# Reshaping a nanobody interface against a YidB family protein

The starting design is a nanobody modelled against a YidB family protein from an unclassified Synechococcus. The target sequence may represent a single domain.

Target: MDLLNSLIGGVVSAVAGDKAPALNQFIESNGGVNGLSEKFRSGGMAETFSSWVSTGDNAAITAQQVQAVMGNAQVQEMARKMGVDPAMASDFIAKALPQVIDQLTPQGKLN

Starting nanobody: QVQLVESGGGLVQAGGTLKLSCAASGSISSLSYVAWYRQAPGKQRELVASILNGVFIRYADSVKGRFTISKDNAENTLYLRMNSLKPEDTAVYYCKAKKIEGYATKAYWGQGTQVTVSS

Folding the sequences together gives this model.
Amino acid sequence: MDLLNSLIGGVVSAVAGDKAPALNQFIESNGGVNGLSEKFRSGGMAETFSSWVSTGDNAAITAQQVQAVMGNAQVQEMARKMGVDPAMASDFIAKALPQVIDQLTPQGKLN
Amino acid sequence: QVQLVESGGGLVQAGGTLKLSCAASGSISSLSYVAWYRQAPGKQRELVASILNGVFIRYADSVKGRFTISKDNAENTLYLRMNSLKPEDTAVYYCKAKKIEGYATKAYWGQGTQVTVSS
């Protein structure tokens, strides 16, 4: 629906600025919020992801944890789109992704 | 580190107007998200309106066209102007803010202010 796509785009733009296209593609290529939830569960970080969904504090993750959950291919593609090395791409995801997930789940639960 | 204090609630007849205020104090220089939530008796807390990074404003469908969120950066105060109030708007209204601290984010809530809309 156009309103849902506008919401996602608005949130990603407010969080990522000029990196919004890369972050939006990263989120979409991983199956959106629900696909990312599954990746973090499979990577042993279900509770960390749940903190981003809840209405409370967002737990931190490291760039290394991002690489471990997402895999080298996803991080390298993000780095290519951002024009930075993979470590910087992982660091950006570690900062930005919790904020985006949080804002897409304002009621504290997945849709 | 961040204190939020709501005011402006009260009893109002249906069709009326109220303006809620949320004064923020403490270490407020990096608040990335400010919002109003509400909770009616027996219901889960729900988002009413929010401002993300000063640029992205959203409203719950049930309040669009009637409520307006705004922020006065000089006064560090978040507002919710509520027009055309309905009995269904009766709830405790909470101010929320989030502050980015490194890779973590801390959430802060106010104590709430009661809004009661009589028919």
């Amino acid at each position: 629906m156009d309103l849902l796509n506008s919401l996602i785009g608005g949130v990603v733009s407010a969080v990522a600025g000029d990196k919004a296209p890369a972050l939006n593609q990263f989120i979409e290529s991983n199956g959106g919020v629900n696909g990312l939830s599954e990746k973090f569960r499979s990577g042993g970080m279900a509770e960390t992801f749940s903190s981003w969904v809840s209405t409370g504090d967002n737990a931190a993750i490291t760039a290394q944890q991002v690489q471990a959950v997402m895999g080298n291919a996803q991080v390298q593609e993000m780095a290519r789109k951002m024009g930075v090395d993979p470590a910087m791409a992982s660091d950006f995801i570690a900062k930005a992704l919790p904020q985006v997930i949080d804002q897409l789940t304002p009621q504290g639960k997945l849709n | 580190q961040v204190q939020l204090v709501e005011s402006g609630g009260g009893l109002v007849q249906a069709g009326g107007t109220l303006k809620l205020s949320c004064a923020a104090s403490g270490s407020i220089s990096s608040l990335s998200y400010v919002a109003w939530y509400r909770q009616a008796p027996g219901k889960q807390r729900e988002l009413v309106a929010s401002i993300l990074n000063g640029v992205f404003i959203r409203y719950a469908d049930s309040v669009k066209g009637r409520f307006t969120i705004s922020k006065d950066n000089a006064e560090n105060t978040l507002y919710l102007r509520m027009n055309s109030l309905k009995p269904e708007d009766t709830a405790v209204y909470y101010c929320k803010a989030k502050k980015i601290e490194g890779y973590a984010t801390k959430a802060y809530w106010g104590q709430g202010t009661q809004v009661t809309v009589s028919s």

Numbering runs sequentially along each chain rather than by an antibody scheme, and residues belong to the nanobody unless labelled as the target's.

CDR2 lies against the helical surface formed by target L7, G10, V11 and A14. CDR3 follows the target's loop from T55 to A60 and reaches its helical residues D91, K95, Q99 and D102. CDR1 meets target Q103, while framework residues Y37 and L47 meet target P106.

Nothing here was measured: all structures and outcomes are computed predictions. Each mutant is built from and compared with the parent, the best design so far.

## 1. F56→R

F56 in CDR2 rests against target L7, G10 and V11. With arginine, the modelled interaction gets weaker. R56 touches target G10, V11 and A14, and nearby L52 loses target V11. A charge probably suits this nonpolar patch poorly, and F56 stays.

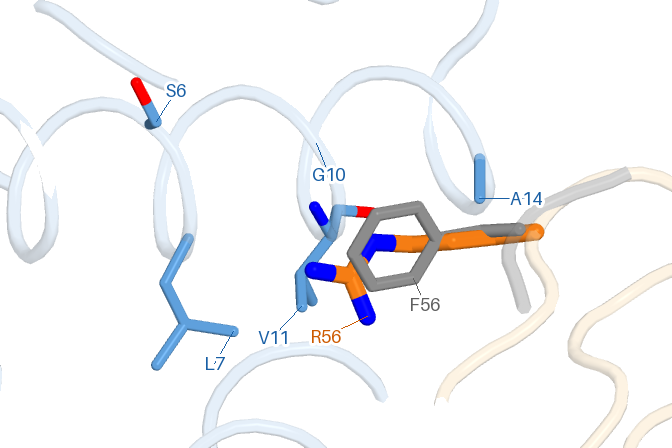
F56→R beside target S6, L7, G10, V11 and A14, with the old side chain gray, the new one orange and target residues blue. Each close-up shows one of several predicted models, with close polar atoms joined by dashes; only those that persist from model to model count as bonds in the text.

## 2. Y33→N

Y33 in CDR1 leans on target Q103. The predicted effect is positive, and this mutant becomes the parent. N33 keeps the packing and adds a hydrogen bond to that glutamine, while K96 gains packing with target T55. A small polar partner seems to suit the glutamine's amide.

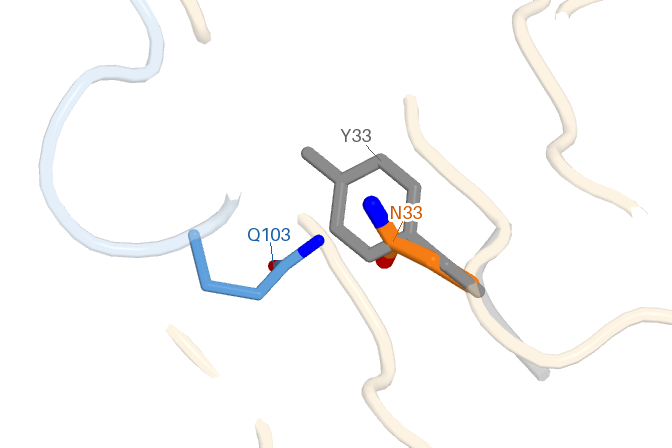
Y33→N beside target Q103.

## 3. T105→S

T105 in CDR3 packs against target N58, and their backbones share a hydrogen bond. The modelled interface improves, so serine is carried forward. S105 preserves the backbone pairing and trades the packing for a further hydrogen bond. Losing the methyl group may let the hydroxyl orient more favorably.

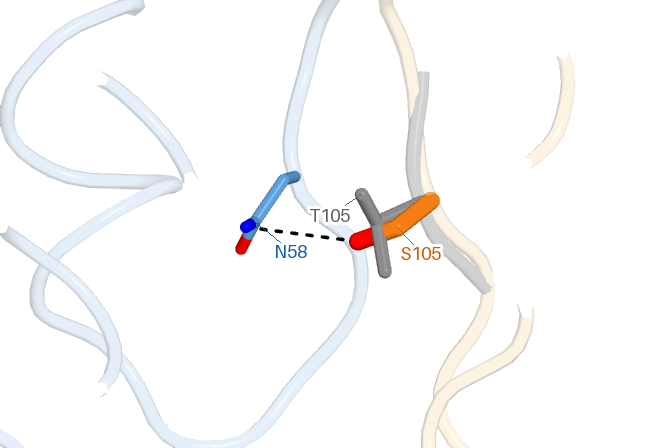
T105→S beside target N58.

## 4. V34→L

V34 in CDR1 makes no consistent contact with the target. The change is predicted to be neutral, and the parent stays. Leucine also fails to engage the target, which probably explains why its extra bulk matters little.

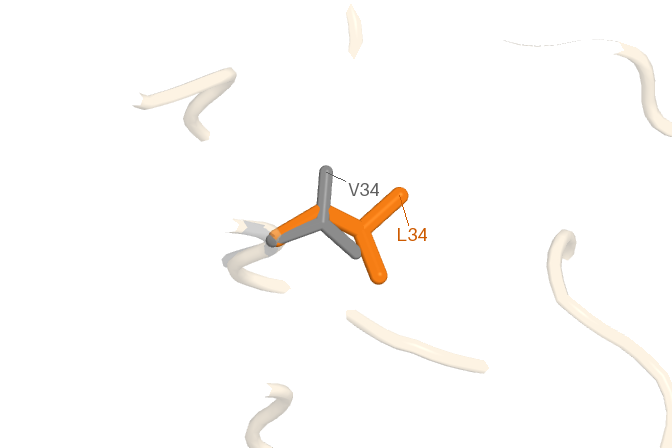
V34→L, with no target residue near enough to draw.

## 5. R58→L

R58 in CDR2 touches target L7 and hydrogen-bonds to the backbone of target Q103. This mutant is expected to be a weaker binder and is set aside. Leucine keeps the packing but cannot donate that bond, a likely cost. Neighboring contacts shift too, with L52 losing target V11 and A14.

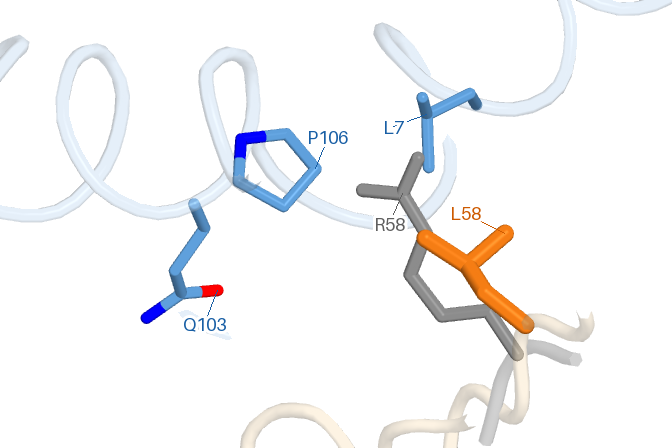
R58→L with target L7, Q103 and P106.

## 6. L52→D

L52 in CDR2 nestles among target V11, A14 and Q103. The modelled interface deteriorates sharply, so leucine stays. Aspartate retains only target Q103, and both N53's hydrogen bond and V55's packing with target A14 disappear. Burying a carboxylate against nonpolar side chains is probably expensive.

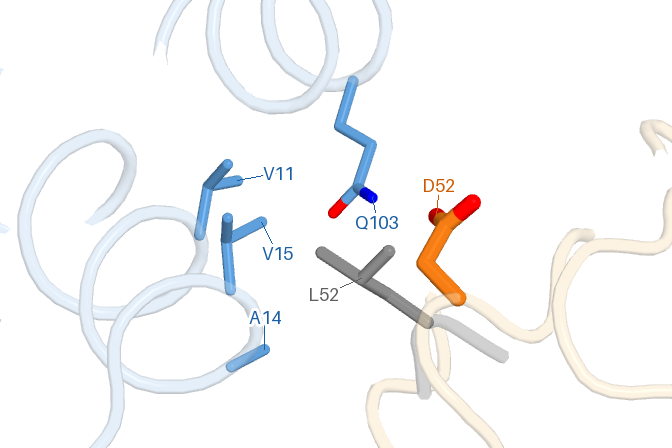
L52→D with target V11, A14, V15 and Q103.

## 7. N33→K and N53→D

N33 bonds to and packs against target Q103, while N53 in CDR2 hydrogen-bonds to the backbone of target A14. The predicted effect is strongly negative, and neither change is kept. K33 maintains its contacts, but D53 only grazes target A14 and V15. Losing asparagine's hydrogen-bond donor may be responsible, although the two changes cannot be separated.

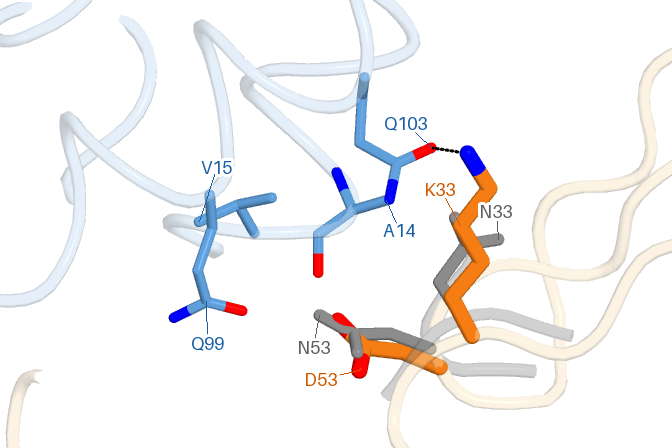
N33→K and N53→D with target A14, V15, Q99 and Q103.

## 8. A104→P

A104 in CDR3 sits against target A60. Proline is predicted to be highly deleterious and is dropped. It merely brushes target N58, while I100 loses target Q99 and Y103 loses its hydrogen bond to target D91. Proline's constrained backbone plausibly distorts the surrounding loop.

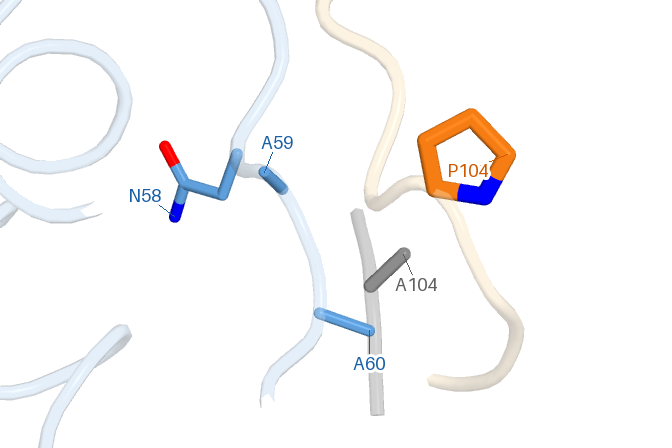
A104→P with target N58, A59 and A60.

## 9. F56→I

The parent's F56 covers target L7, G10 and V11. The modelled interaction gets weaker, leaving the parent in place. Isoleucine reaches only target G10, and V55 loses target A14. Hydrophobicity alone seems insufficient when the side chain is shorter and branched near the backbone.

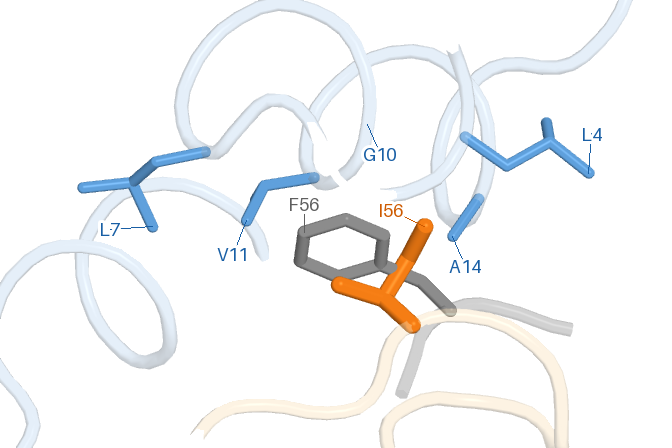
F56→I with target L4, L7, G10, V11 and A14.

## 10. F56→S

Serine replaces the same ring over target L7, G10 and V11. The predicted effect is negative, and phenylalanine remains. S56 scarcely reaches target G10 and A14, and is probably too small and polar to cover this surface.

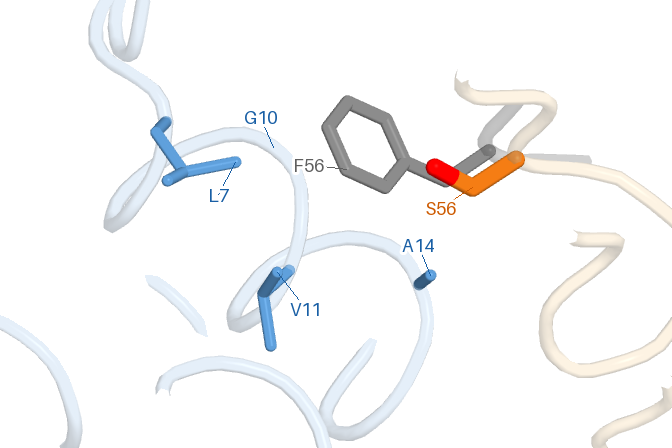
F56→S with target L7, G10, V11 and A14.

## 11. L52→H and N53→F

L52 contacts target V11, A14 and Q103, and N53 bonds to the backbone of target A14. The mutant is expected to be a much weaker binder and is discarded.

H52 hydrogen-bonds to target Q103 but leaves target V11 and A14. F53 exchanges the backbone bond for packing against target A14, V15 and Q103. V55 and F56 also lose packing, suggesting that the pair unsettles CDR2 despite the new contacts.

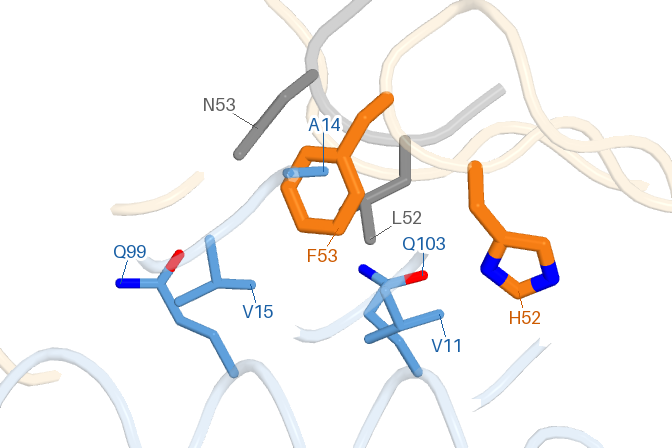
L52→H and N53→F with target V11, A14, V15, Q99 and Q103.

## 12. N53→D and Y103→I

N53 bonds to the backbone of target A14. Y103 in CDR3 lies against target A60, D91, A94 and K95 and hydrogen-bonds to that aspartate. Together the changes are predicted to be severely deleterious, and both are dropped. The nanobody cannot be placed reliably, so its new contacts are unknown. Disturbing both loops may remove too much support.

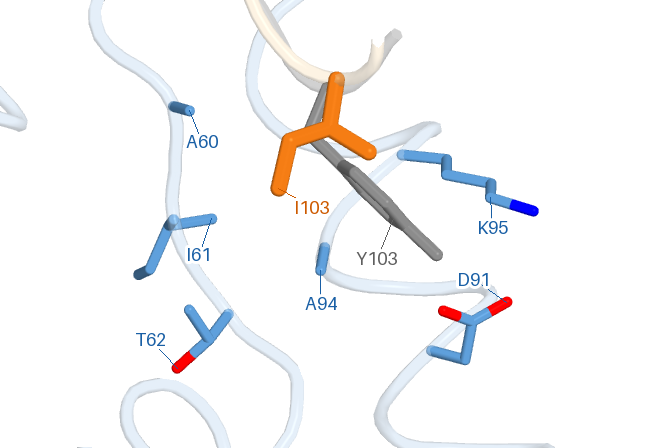
Y103→I with target A60, I61, T62, D91, A94 and K95.

## 13. F56→D and A107→I

F56 covers target L7, G10 and V11, while A107 in CDR3 touches target G56 and bonds through its backbone to target D57. The modelled interaction gets far weaker, and the parent stands. No trustworthy arrangement of the complex emerges. Charge on the nonpolar helix, crowding at the target loop, or both could be responsible.

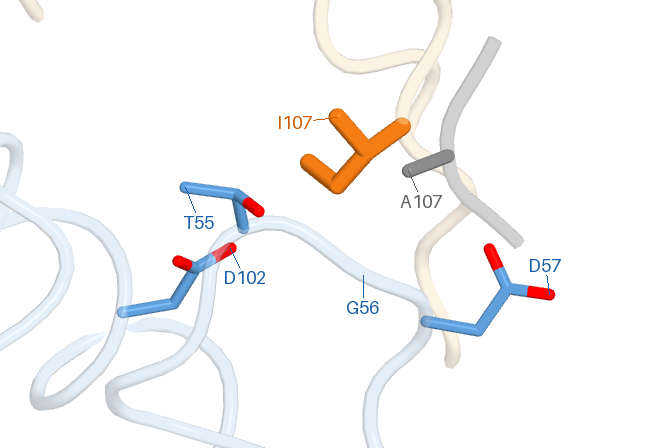
A107→I with target T55, G56, D57 and D102.

## 14. S105→N

S105 hydrogen-bonds to target N58 through both backbone and side chain. The modelled interface deteriorates greatly, so serine stays. Asparagine keeps the backbone pairing but replaces the side-chain bond with packing. It may be too large here, although threonine made similar contacts, so these alone do not explain the size of the loss.

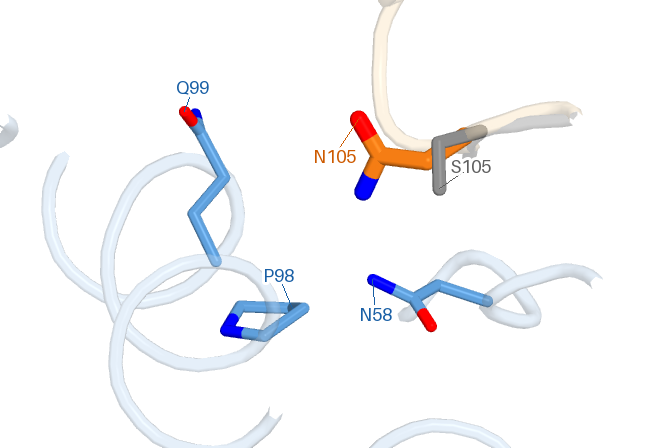
S105→N with target N58, P98 and Q99.

## 15. N33→S and K98→R

N33 bonds to and packs against target Q103. K98 in CDR3 hydrogen-bonds to target N58 and the backbone of target G56, and meets target D102 through packing and a salt bridge. This mutant is expected to be a stronger binder and becomes the parent.

S33 keeps the hydrogen bond without the packing, and R98 reproduces lysine's contacts. Arginine's broad charged group might bridge these partners better, but no new contact explains the gain, and neither change can be credited alone.

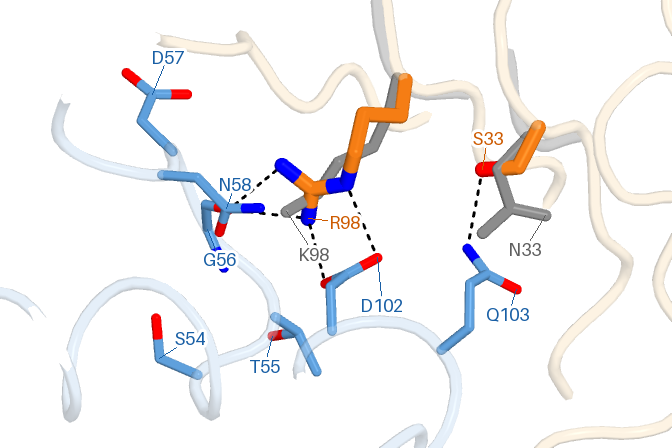
N33→S and K98→R with target S54 through N58, D102 and Q103.

## 16. S33→T and A104→V

S33 bonds to target Q103, and A104 rests on target A60. The predicted effect is negative, so neither change is adopted. T33 keeps its bond, but V104 finds no lasting contact. Y103 loses target A60, and R98 loses its bond to target N58 and its packing with target D102. Valine may displace CDR3, though threonine could also contribute.

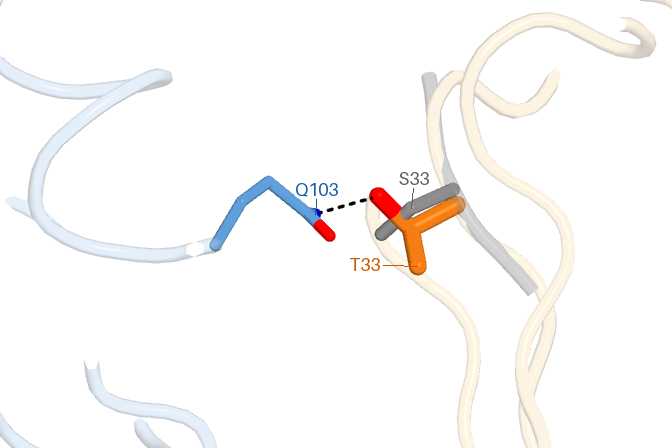
S33→T beside target Q103.

## 17. F56→M

F56 still spans target L7, G10 and V11. The modelled interaction is essentially unchanged, and the parent is retained. Methionine contacts target G10 and V11 without reaching target L7. A long nonpolar chain can apparently stand in for the ring.

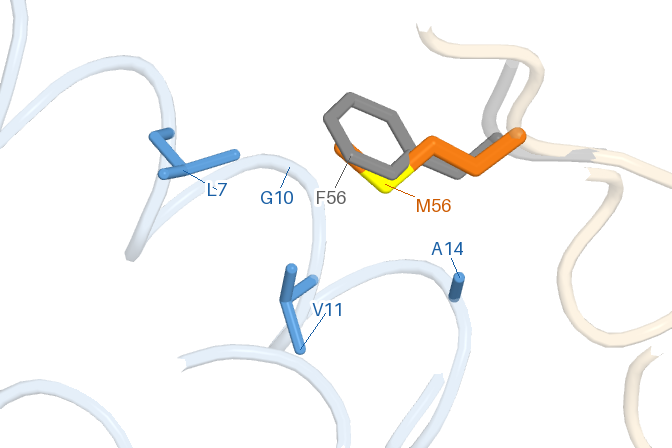
F56→M with target L7, G10, V11 and A14.

## 18. F56→Y

This change adds a hydroxyl to the ring lying on target L7, G10 and V11. It is predicted to be neutral, so F56 stays. Tyrosine keeps those contacts and adds target A14, suggesting that the ring already supplies the useful packing.

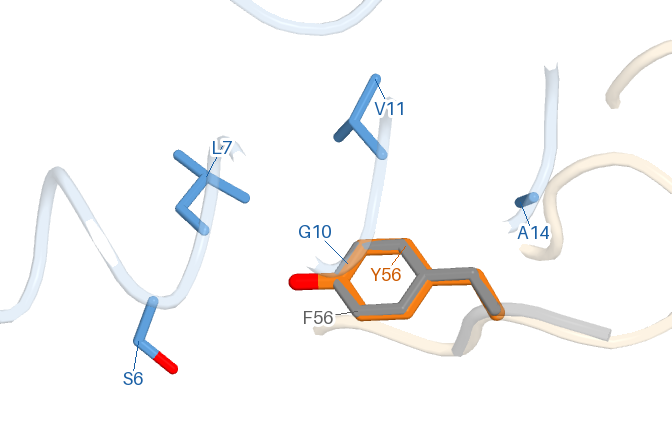
F56→Y with target S6, L7, G10, V11 and A14.

## The final design

The best design is mutant 15, which differs from the start by Y33→S, K98→R and T105→S. It is expected to be a much stronger binder than the starting nanobody, and its interface is predicted with confidence.

Final nanobody: QVQLVESGGGLVQAGGTLKLSCAASGSISSLSSVAWYRQAPGKQRELVASILNGVFIRYADSVKGRFTISKDNAENTLYLRMNSLKPEDTAVYYCKARKIEGYASKAYWGQGTQVTVSS

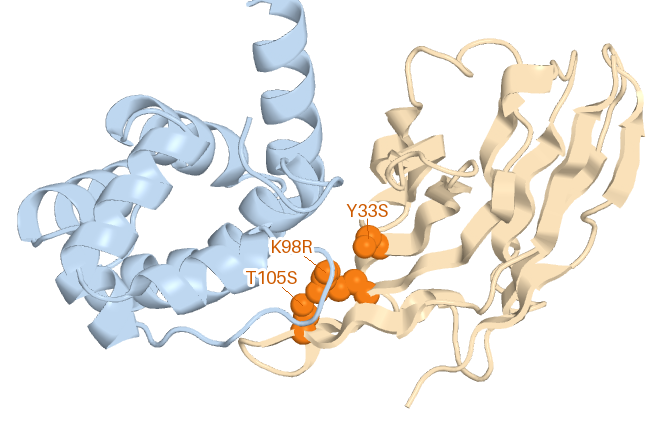
The final complex, with the target pale blue, the nanobody pale orange and side chains that differ from the start as orange spheres.

## What this target wants from a binder

Against the target's nonpolar helix, the predictions favor leucine at nanobody position 52 and an aromatic ring or methionine at 56. Beside them, they favor N53 and R58, which can donate hydrogen bonds to the target's backbone.

On the polar side, they favor a small hydrogen-bonding residue at 33 facing target Q103, and serine at 105 facing target N58. Position 98 offers a positive charge to target D102, with arginine favored in combination with S33. Y103 packs broadly around target A60 and D91, while compact A104 and A107 fit the target's loop, although Y103 and A107 were changed only in double mutants.

The predictions disfavor aspartate at 52, charged or short side chains at 56, leucine at 58, proline at 104 and asparagine at 105. They also disfavor every tested pair that replaces N53 or enlarges A104 or A107.